A phenylalanine on a surface loop formed the centre of this binding site, which lies on a CUB domain of human CUB and sushi domain-containing protein 1. The binder was a nanobody (VHH), and each trial applied one or two script-chosen mutations to the current lead, meaning the best design up to that point. Nothing was measured experimentally: all structures and binding effects were computational predictions.

Target sequence: CGGYIQGKSGTVLSPGFPDFYPNSLNCTWTIEVSHGKGVQMIFHTFHLESSHDYLLITEDGSFSEPVARLTGSVLPHTIKAGLFGNFTAQLRFISDFSISYEGFNITFSEY

Starting nanobody: QVKLQESGGGLVQPGGSLRLSCASSVPLFGLEAMGWYRQAPGKQRELVAGITEDGRIKYADSVKGRFTISRDDAKNTVFLQMNSLTTEDTAVYYCNAITVPGGTKYNYWGQGTQVTVSS

Predicted structure:
């Protein structure tokens, strides 16, 4: 699961979407858009097991200080990477050993 | 359209402190992000600190723990508190604002304020 996605726009789905996501996942996506452009991410669906399953979003290649650490069922606002210059946009989805939900459906586009 | 005015630069001894201010001609809530960049002679302009509309903050590694960015929405002003200054911090500091109308990113820059750290 996970992978490298290159393009001006695209979609990132939790594994099995729209079915419930599998347990014990560790998926990483890397998004590459046109040189000099940022990446904006718009959430259409978001439901993870609160405080147990997380979607991390980073722009510096490091998940220790993510731009966002998302869990639960509140639909996140649009997240923008690359506001302050050079960046590497990555998402990481971590699910624990039990309890899952629909997951997420995210579209991204360059800006 | 967005005009930015920096103030607070000057000469300071190593170990000293300065506070930079950047006044915006428009309300801060209409800006996607604001930040401080610096440029030393012969070097490229580099990010020092940034703050997004929703309050996310980013610092360059070289200033973490010494510099603090903050904003005052009522005054349309962003601040940079600079502590424990060294000669390596000598540069022209520029205020930056970012808008993304219709999905297109625009940058606005102030004229810059000189910070000199010297004994």
């Amino acid at each position: 699961c996970g992978g490298y996605i290159q393009g001006k726009s695209g979609t990132v789905l939790s594994p099995g979407f729209p079915d419930f996501y599998p347990n014990s996942l560790n998926c990483t996506w890397t998004i590459e858009v046109s040189h000099g452009k940022g990446v904006q991410m718009i959430f259409h669906t978001f439901h993870l097991e609160s405080s147990h399953d997380y979607l991390l979003i980073t722009e510096d290649g490091s998940f220790s200080e993510p731009v966002a650490r998302l869990t639960g069922s509140v639909l996140p606002h649009t997240i923008k990477a690359g506001l302050f210059g050079n960046f590497t946009a990555q998402l990481r989805f971590i699910s624990d050993f039990s309890i899952s939900y629909e997951g997420f459906n995210i579209t991204f586009s360059e800006y | 359209q967005v005009k930015l005015q920096e103030s607070g630069g000057g000469l300071v001894q190593p170990g000293g402190s300065l506070r930079l201010s950047c006044a915006s001609s428009v309300p801060l809530f209409g800006l996607e992000a604001m930040g401080w960049y610096r440029q030393a002679p012969g070097k490229q302009r580099e990010l020092v600190a940034g703050i997004t509309e929703d309050g996310r903050i980013k610092y360059a590694d070289s200033v973490k723990g010494r510099f603090t960015i903050s904003r005052d929405d009522a005054k349309n002003t962003v601040f940079l508190q600079m502590n424990s200054l060294t000669t390596e911090d000598t540069a022209v500091y520029y205020c930056n604002a970012i808008t993304v109308p219709g999905g297109t990113k625009y940058n606005y820059w102030g004229q810059g304020t000189q910070v000199t750290v010297s004994s």

Residues are numbered sequentially along each chain, not by an antibody scheme. In the starting model, the target's Phe84 lay among the binder's Ala33, Leu47, Thr52 and Lys58, and its backbone formed a hydrogen bond with the binder's Tyr37. The neighbouring target residue, Leu83, met the binder's Ala33 and Ile98. Salt bridges joined the binder's Glu32, Lys58 and Lys64 to the target's Lys80, Glu59 and Glu65, respectively, while Val100 and Lys105 of CDR3 rested against the target's Tyr111.

## Trial 1: Position 56

Tryptophan in place of Arg56, in CDR2, was predicted to boost binding. The arginine had touched the target's Val67 and hydrogen-bonded to the backbone of its Lys80. Tryptophan gave up that bond but spread across the target's Glu59, Val67 and Phe84. Elsewhere, the binder's Ile98 gained contact with Phe84, and its Lys64 lost the salt bridge. Burying more nonpolar surface under the broad indole ring probably outweighed the polar losses, and this variant became the current lead.

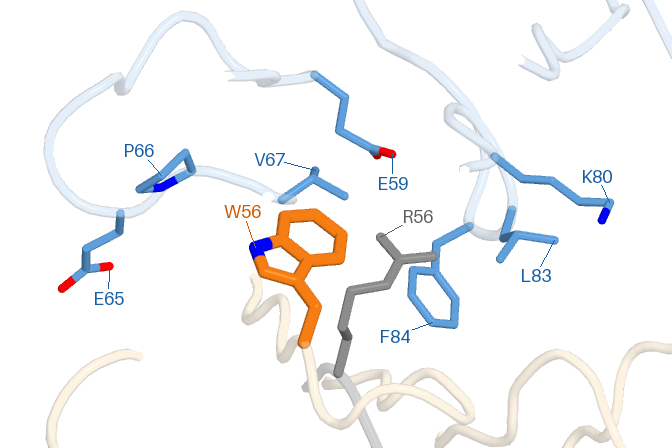
Tryptophan (orange) in place of Arg56 (gray), with target residues in blue, including Glu59, Val67, Lys80 and Phe84. Each close-up shows one of several predicted models, with close polar atoms joined by dashes; some don't hold up in repeat predictions, and the text doesn't count them.

## Trial 2: Position 103

Leucine in place of Gly103, in CDR3, left predicted binding about the same. Glycine had only grazed the target's Tyr111, whereas leucine lay against both that ring and the target's Ser109. The added contact brought no clear benefit, and the mutation was not kept.

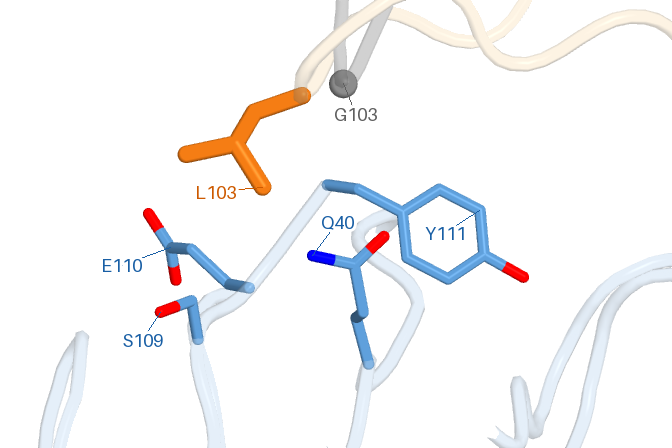
Leucine in place of Gly103, with the target's Gln40, Ser109, Glu110 and Tyr111.

## Trial 3: Position 33

Leucine in place of Ala33, in CDR1, was predicted to destabilize the complex greatly. The alanine's methyl group had sat directly against the target's Phe84, and the variant could not be placed reliably on the target. The likely explanation was a lack of room for a larger side chain, even a hydrophobic one.

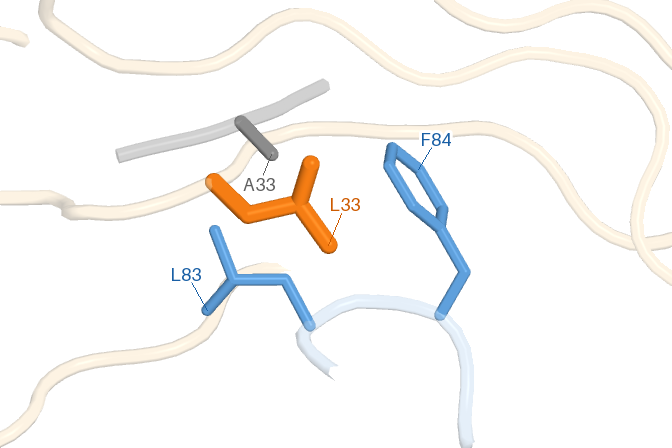
Leucine in place of Ala33, with the target's Leu83 and Phe84.

## Trial 4: Positions 103 and 104

With leucine in place of Gly103 and isoleucine in place of Thr104, predicted binding was essentially unchanged. Leucine here reached the target's Gln40 and Tyr111, and the binder's Lys64 regained its salt bridge to the target's Glu65. Neither side chain at CDR3 position 104 made lasting contact with the target. The current lead stayed as it was.

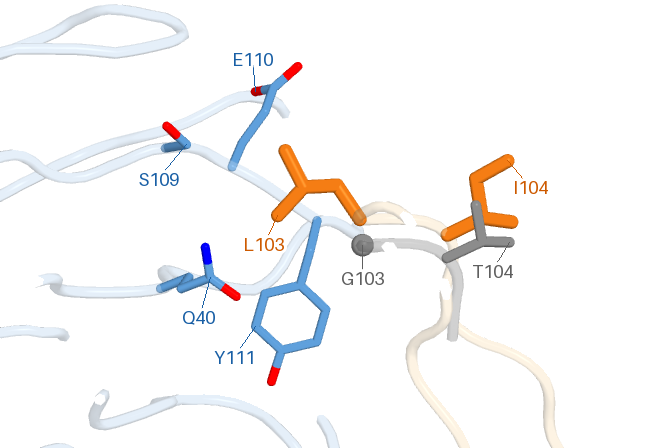
Leucine in place of Gly103 and isoleucine in place of Thr104, with the target's Gln40, Ser109, Glu110 and Tyr111.

## Trial 5: Position 98

Valine in place of Ile98, in CDR3, was predicted neither to stabilize nor to destabilize the complex appreciably. Isoleucine had leaned on the target's Leu83 and Phe84, while valine, one carbon smaller, merely brushed Leu83. A hydrogen bond from the binder's Lys105 to the Leu83 backbone also disappeared. These contacts seemed dispensable, but with nothing gained, isoleucine stayed.

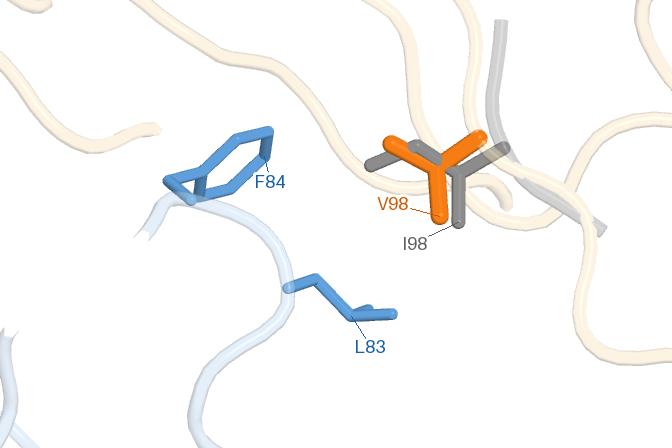
Valine in place of Ile98, with the target's Leu83 and Phe84.

## Trial 6: Positions 52 and 98

Glutamine in place of Thr52, together with tyrosine in place of Ile98, was predicted to diminish binding sharply. Both original residues, one in CDR2 and one in CDR3, had touched the target's Phe84. The larger replacements may have crowded that ring, but no trustworthy bound structure emerged, and their effects could not be separated.

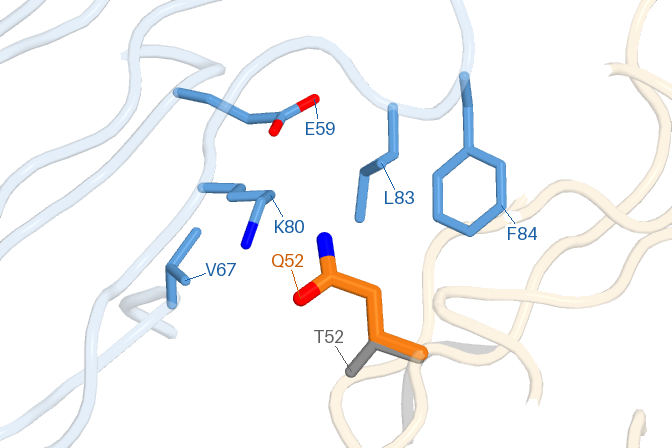
Glutamine in place of Thr52, overlaid on the earlier design's pose, with target residues including Leu83 and Phe84.

## Trial 7: Positions 33 and 51

Pairing glutamine in place of Ala33 with leucine in place of Ile51 was predicted to destabilize the complex severely. Ala33 had pressed against the target's Phe84, which Ile51 of CDR2 scarcely reached. The variant's contacts were uncertain. Crowding at position 33 would fit trial 3, although the second mutation might also have contributed.

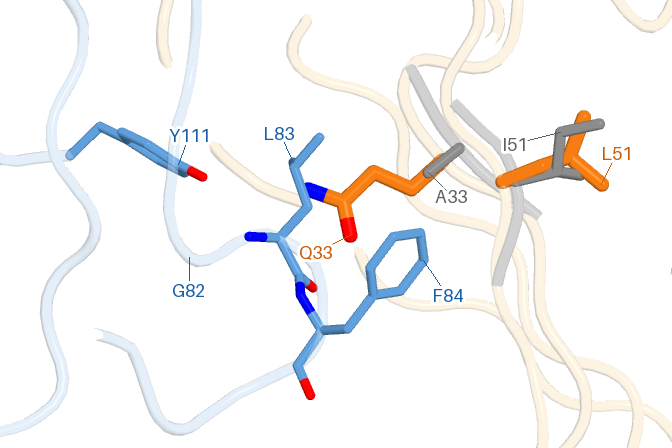
Glutamine in place of Ala33 and leucine in place of Ile51, overlaid on the earlier pose, with the target's Gly82, Leu83, Phe84 and Tyr111.

## Trial 8: Position 56

Leucine in place of Trp56 was predicted to diminish binding greatly. Tryptophan had spanned the target's Glu59, Val67 and Phe84, and with leucine the nanobody had no dependable placement. Hydrophobicity alone was apparently insufficient, perhaps because a short, branched side chain could not cover the same surface as a flat double ring.

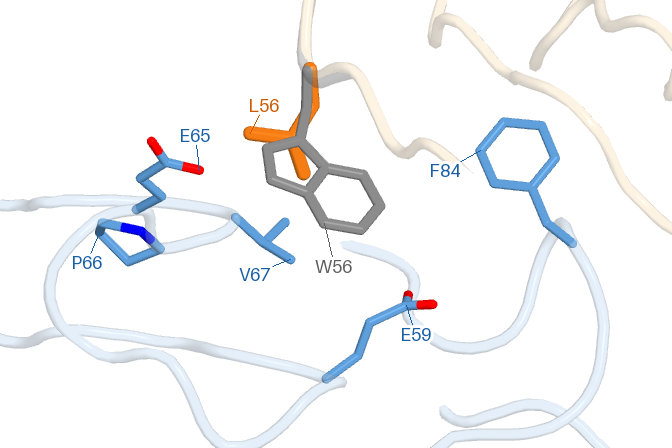
Leucine in place of Trp56, overlaid on the earlier pose, with target residues including Glu59, Val67 and Phe84.

## Trial 9: Positions 50 and 103

Serine in place of Gly50 and tyrosine in place of Gly103 were together predicted to destabilize the complex strongly. Gly50, in CDR2, had lightly touched the target's Phe84, as Gly103 had its Tyr111. The new arrangement could not be modelled with confidence. Since position 103 had already tolerated leucine, serine was the likelier cause, though neither mutation was tested alone.

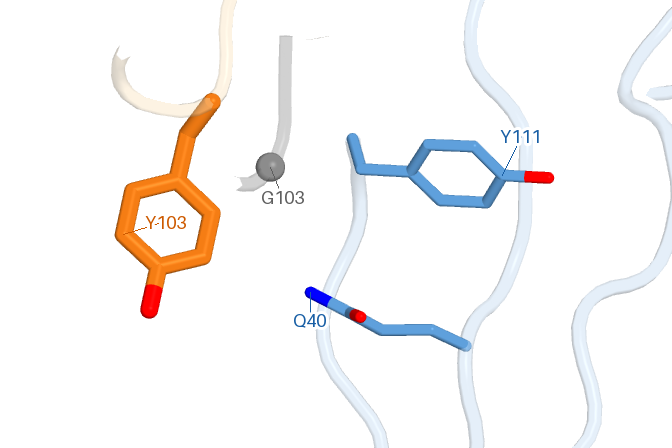
Tyrosine in place of Gly103, with the target's Gln40 and Tyr111.

## Trial 10: Position 56

Phenylalanine in place of Trp56 was predicted to diminish binding. The smaller ring settled on the target's Pro66 and Val67 and left its Glu59 and Phe84, and the return of the binder's Lys64 salt bridge did not compensate. The loss was milder than with leucine, suggesting that an aromatic face helped but that tryptophan's reach also mattered.

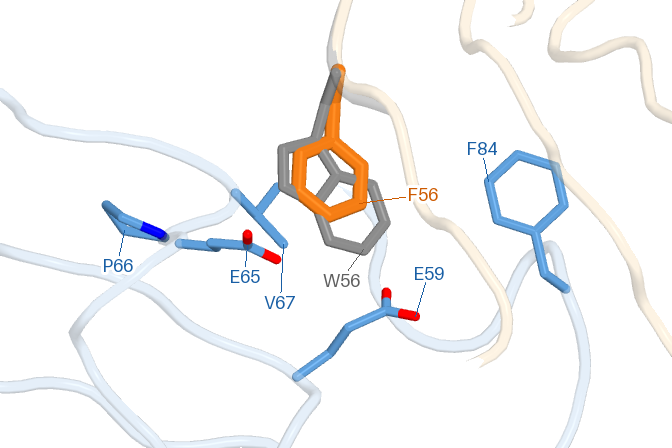
Phenylalanine in place of Trp56, with the target's Glu59, Glu65, Pro66, Val67 and Phe84.

## Trial 11: Position 50

Leucine in place of Gly50 was predicted to destabilize the complex by a wide margin. Glycine's contact with the target's Phe84 had been faint, yet the variant yielded no credible bound arrangement. A residue can matter for the space it leaves, and this glycine probably made room for the target's ring.

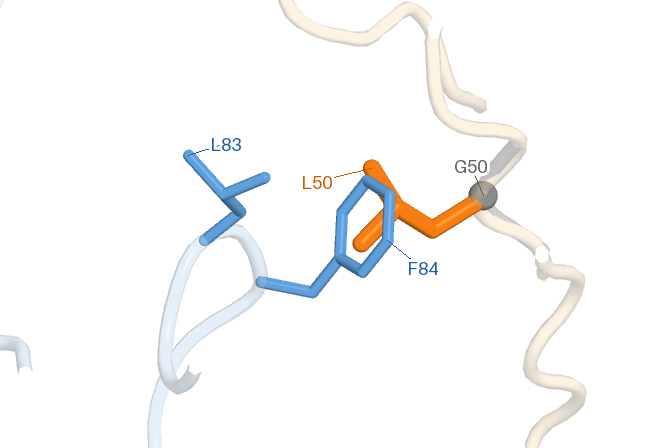
Leucine in place of Gly50, overlaid on the earlier pose, with the target's Leu83 and Phe84.

## Trial 12: Positions 50 and 51

Asparagine in place of Gly50, combined with threonine in place of Ile51, was predicted to diminish binding steeply. Both original residues had only skimmed the target's Phe84, and the new contacts could not be established. Asparagine may have intruded on the ring's space, while threonine could have disturbed the nanobody's own packing.

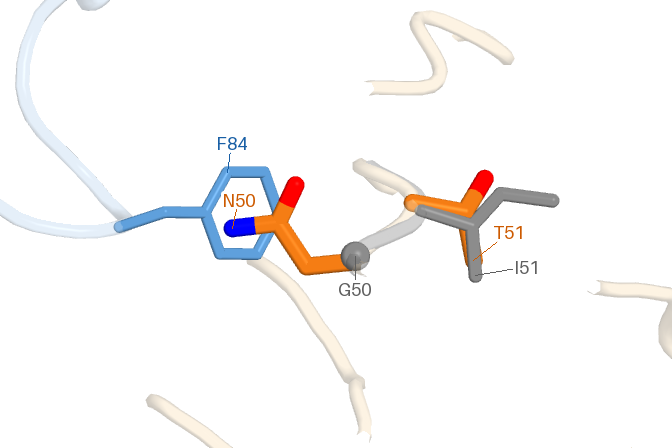
Asparagine in place of Gly50 and threonine in place of Ile51, overlaid on the earlier pose, with the target's Phe84.

## Trial 13: Position 50

With tyrosine in place of Gly50, the complex was predicted to be heavily destabilized. Aromatic rings often pack well together, but no reliable structure paired this one with the target's Phe84. As with leucine, the added bulk presumably competed for the same space.

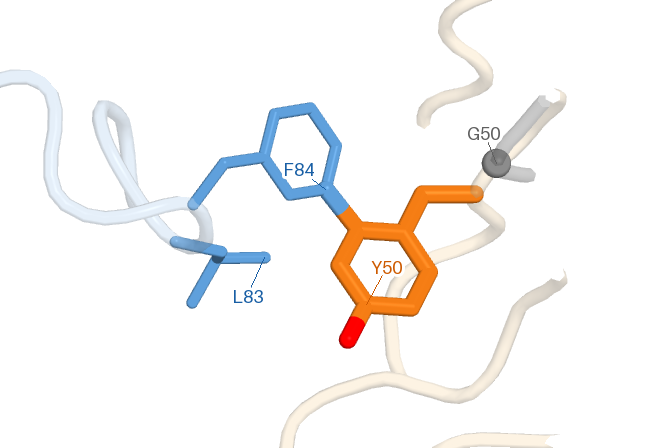
Tyrosine in place of Gly50, with the target's Leu83 and Phe84.

## Trial 14: Position 52

Leucine in place of Thr52 was predicted to diminish binding greatly. It kept threonine's contact with the target's Phe84 and added one with Leu83. However, the binder's Trp56 lost Phe84, and its Glu32 and Val100 no longer lay against the target's Lys80. The larger side chain seemed to gain its own contact by prying others apart.

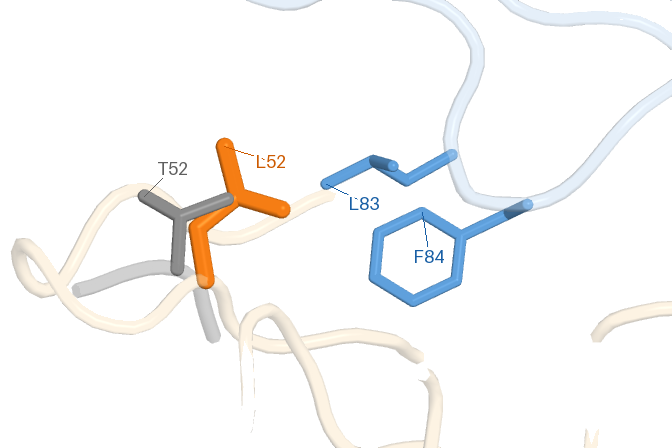
Leucine in place of Thr52, with the target's Leu83 and Phe84.

## Trial 15: Positions 50 and 103

Asparagine in place of Gly50, along with aspartate in place of Gly103, was predicted to destabilize the complex severely. The glycines had sat near the target's Phe84 and Tyr111, respectively, and the variant's position on the target was unresolved. Filling the space at position 50 could account for the loss, leaving the aspartate's effect unknown.

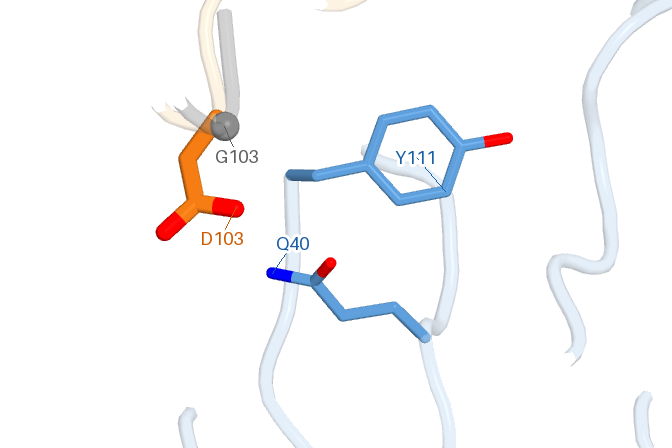
Aspartate in place of Gly103, overlaid on the earlier pose, with the target's Gln40 and Tyr111.

## Trial 16: Positions 32 and 103

Aspartate in place of Glu32, together with leucine in place of Gly103, was predicted to stabilize the complex. The shorter acid in CDR1 preserved both the packing and the salt bridge with the target's Lys80. Leucine covered the target's Gln40, Ser109 and Tyr111, where glycine had made little contact. Leucine alone had been neutral, so the gain may have come from aspartate, which has less flexibility to lose on binding, or from the combination. Both mutations joined Trp56 in the current lead.

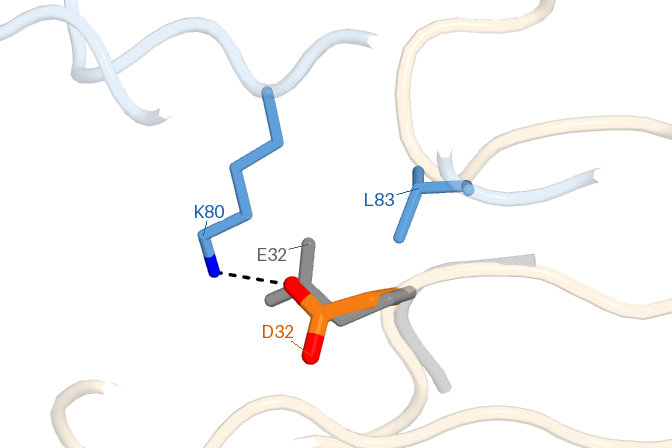
Aspartate in place of Glu32, with the target's Lys80 and Leu83.

## Trial 17: Position 50

Asparagine in place of Gly50, now on its own, was predicted to diminish binding sharply. It met the target's Phe84 more fully than glycine had, but the binder's Leu47 and Lys58 lost that ring, and its Leu103 lost the target's Ser109. This supported the inference that a side chain at position 50 displaced Phe84 from its pocket.

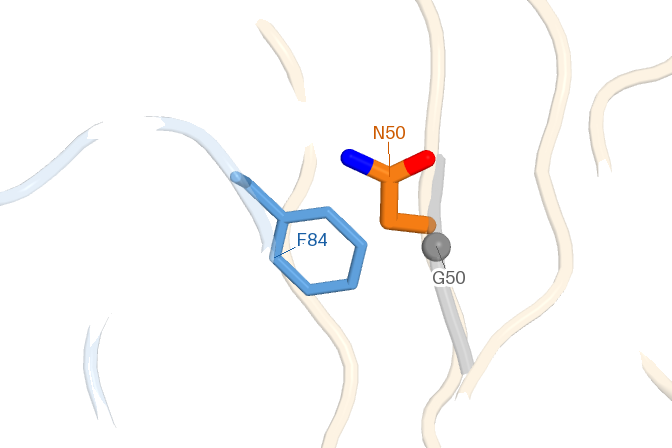
Asparagine in place of Gly50, with the target's Phe84.

## Trial 18: Positions 50 and 98

Combining aspartate in place of Gly50 with valine in place of Ile98 was predicted to destabilize the complex greatly. Both positions had bordered the target's Phe84, and the variant gave no reliable picture of its contacts. Valine had been tolerated in an earlier lead, so suspicion fell on aspartate, which would put bulk and charge beside a nonpolar ring.

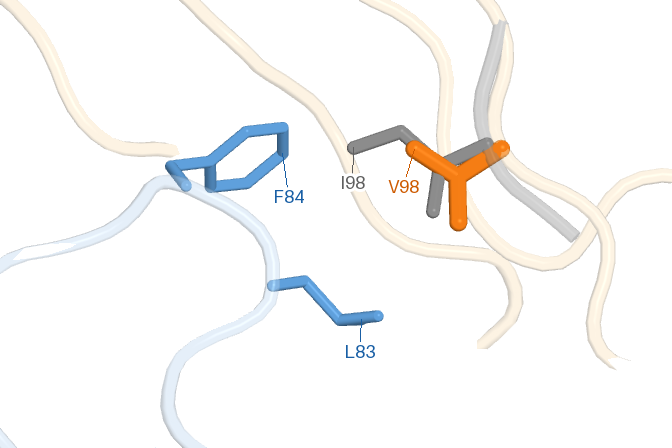
Valine in place of Ile98, overlaid on the earlier pose, with the target's Leu83 and Phe84.

## Trial 19: Positions 52 and 58

Isoleucine in place of Thr52 and alanine in place of Lys58, both in CDR2, were predicted to diminish binding. Isoleucine reached the target's Leu83 as well as Phe84, but alanine retained little of lysine's contact with that ring. The binder's Asp32 also lost its packing against the target's Lys80. Crowding at position 52, removal of lysine's long hydrocarbon stem, or both could have been responsible, and neither mutation was kept.

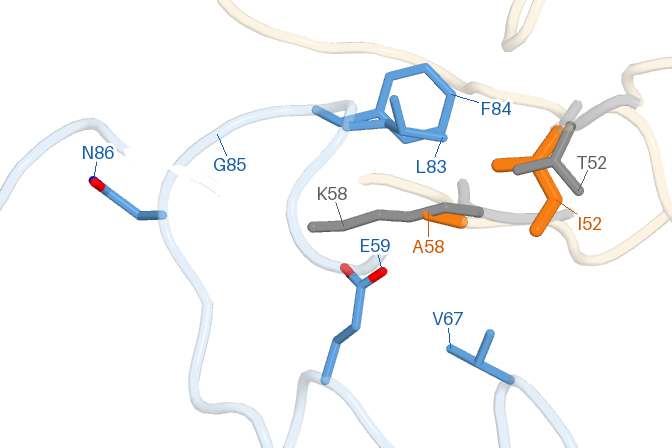
Isoleucine in place of Thr52 and alanine in place of Lys58, with target residues including Glu59, Leu83 and Phe84.

## The resulting design

The best design overall came from trial 16 and carried aspartate in place of Glu32, tryptophan in place of Arg56 and leucine in place of Gly103. Together these mutations were predicted to boost binding greatly over the start, although the interface was modelled with only moderate confidence.

Final nanobody: QVKLQESGGGLVQPGGSLRLSCASSVPLFGLDAMGWYRQAPGKQRELVAGITEDGWIKYADSVKGRFTISRDDAKNTVFLQMNSLTTEDTAVYYCNAITVPGLTKYNYWGQGTQVTVSS

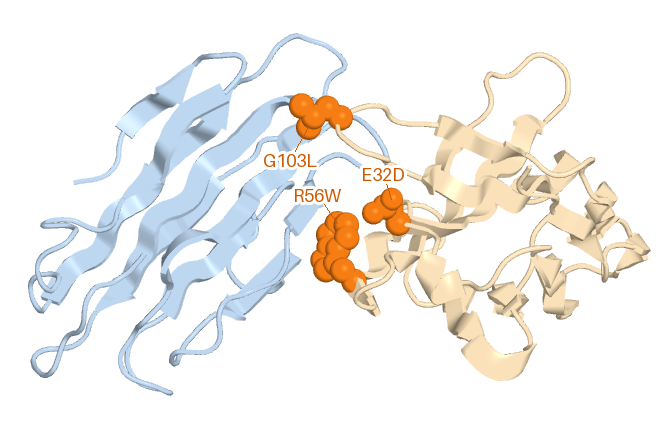
The final complex, with the target in pale blue, the binder in pale orange and the side chains that differ from the start as orange spheres.

## What this target wants from a binder

The predictions favored a close-fitting pocket for the target's Phe84, lined by the binder's Ala33, Leu47, Thr52, Trp56, Lys58 and Ile98. Position 56 did best with tryptophan's broad aromatic surface, and position 98 accepted either isoleucine or valine. Elsewhere the pocket called for restraint, with glycine at 50, alanine at 33 and threonine at 52. Leu47 was never varied, and Lys58 was changed only in a pair, so their requirements remained less certain.

Around the pocket, the favored design set a short acid, Asp32, against the target's Lys80, and its Asp54 hydrogen-bonded to the target's His77. The binder's Val100, Leu103 and Lys105 covered the target's Tyr111, although leucine at 103 brought no predicted gain by itself.

The predictions argued against smaller residues at position 56, larger ones at 33 or 52, and every side chain tried at 50. Near the target's Phe84, they favored leaving room for the ring over adding a contact that displaced its other partners.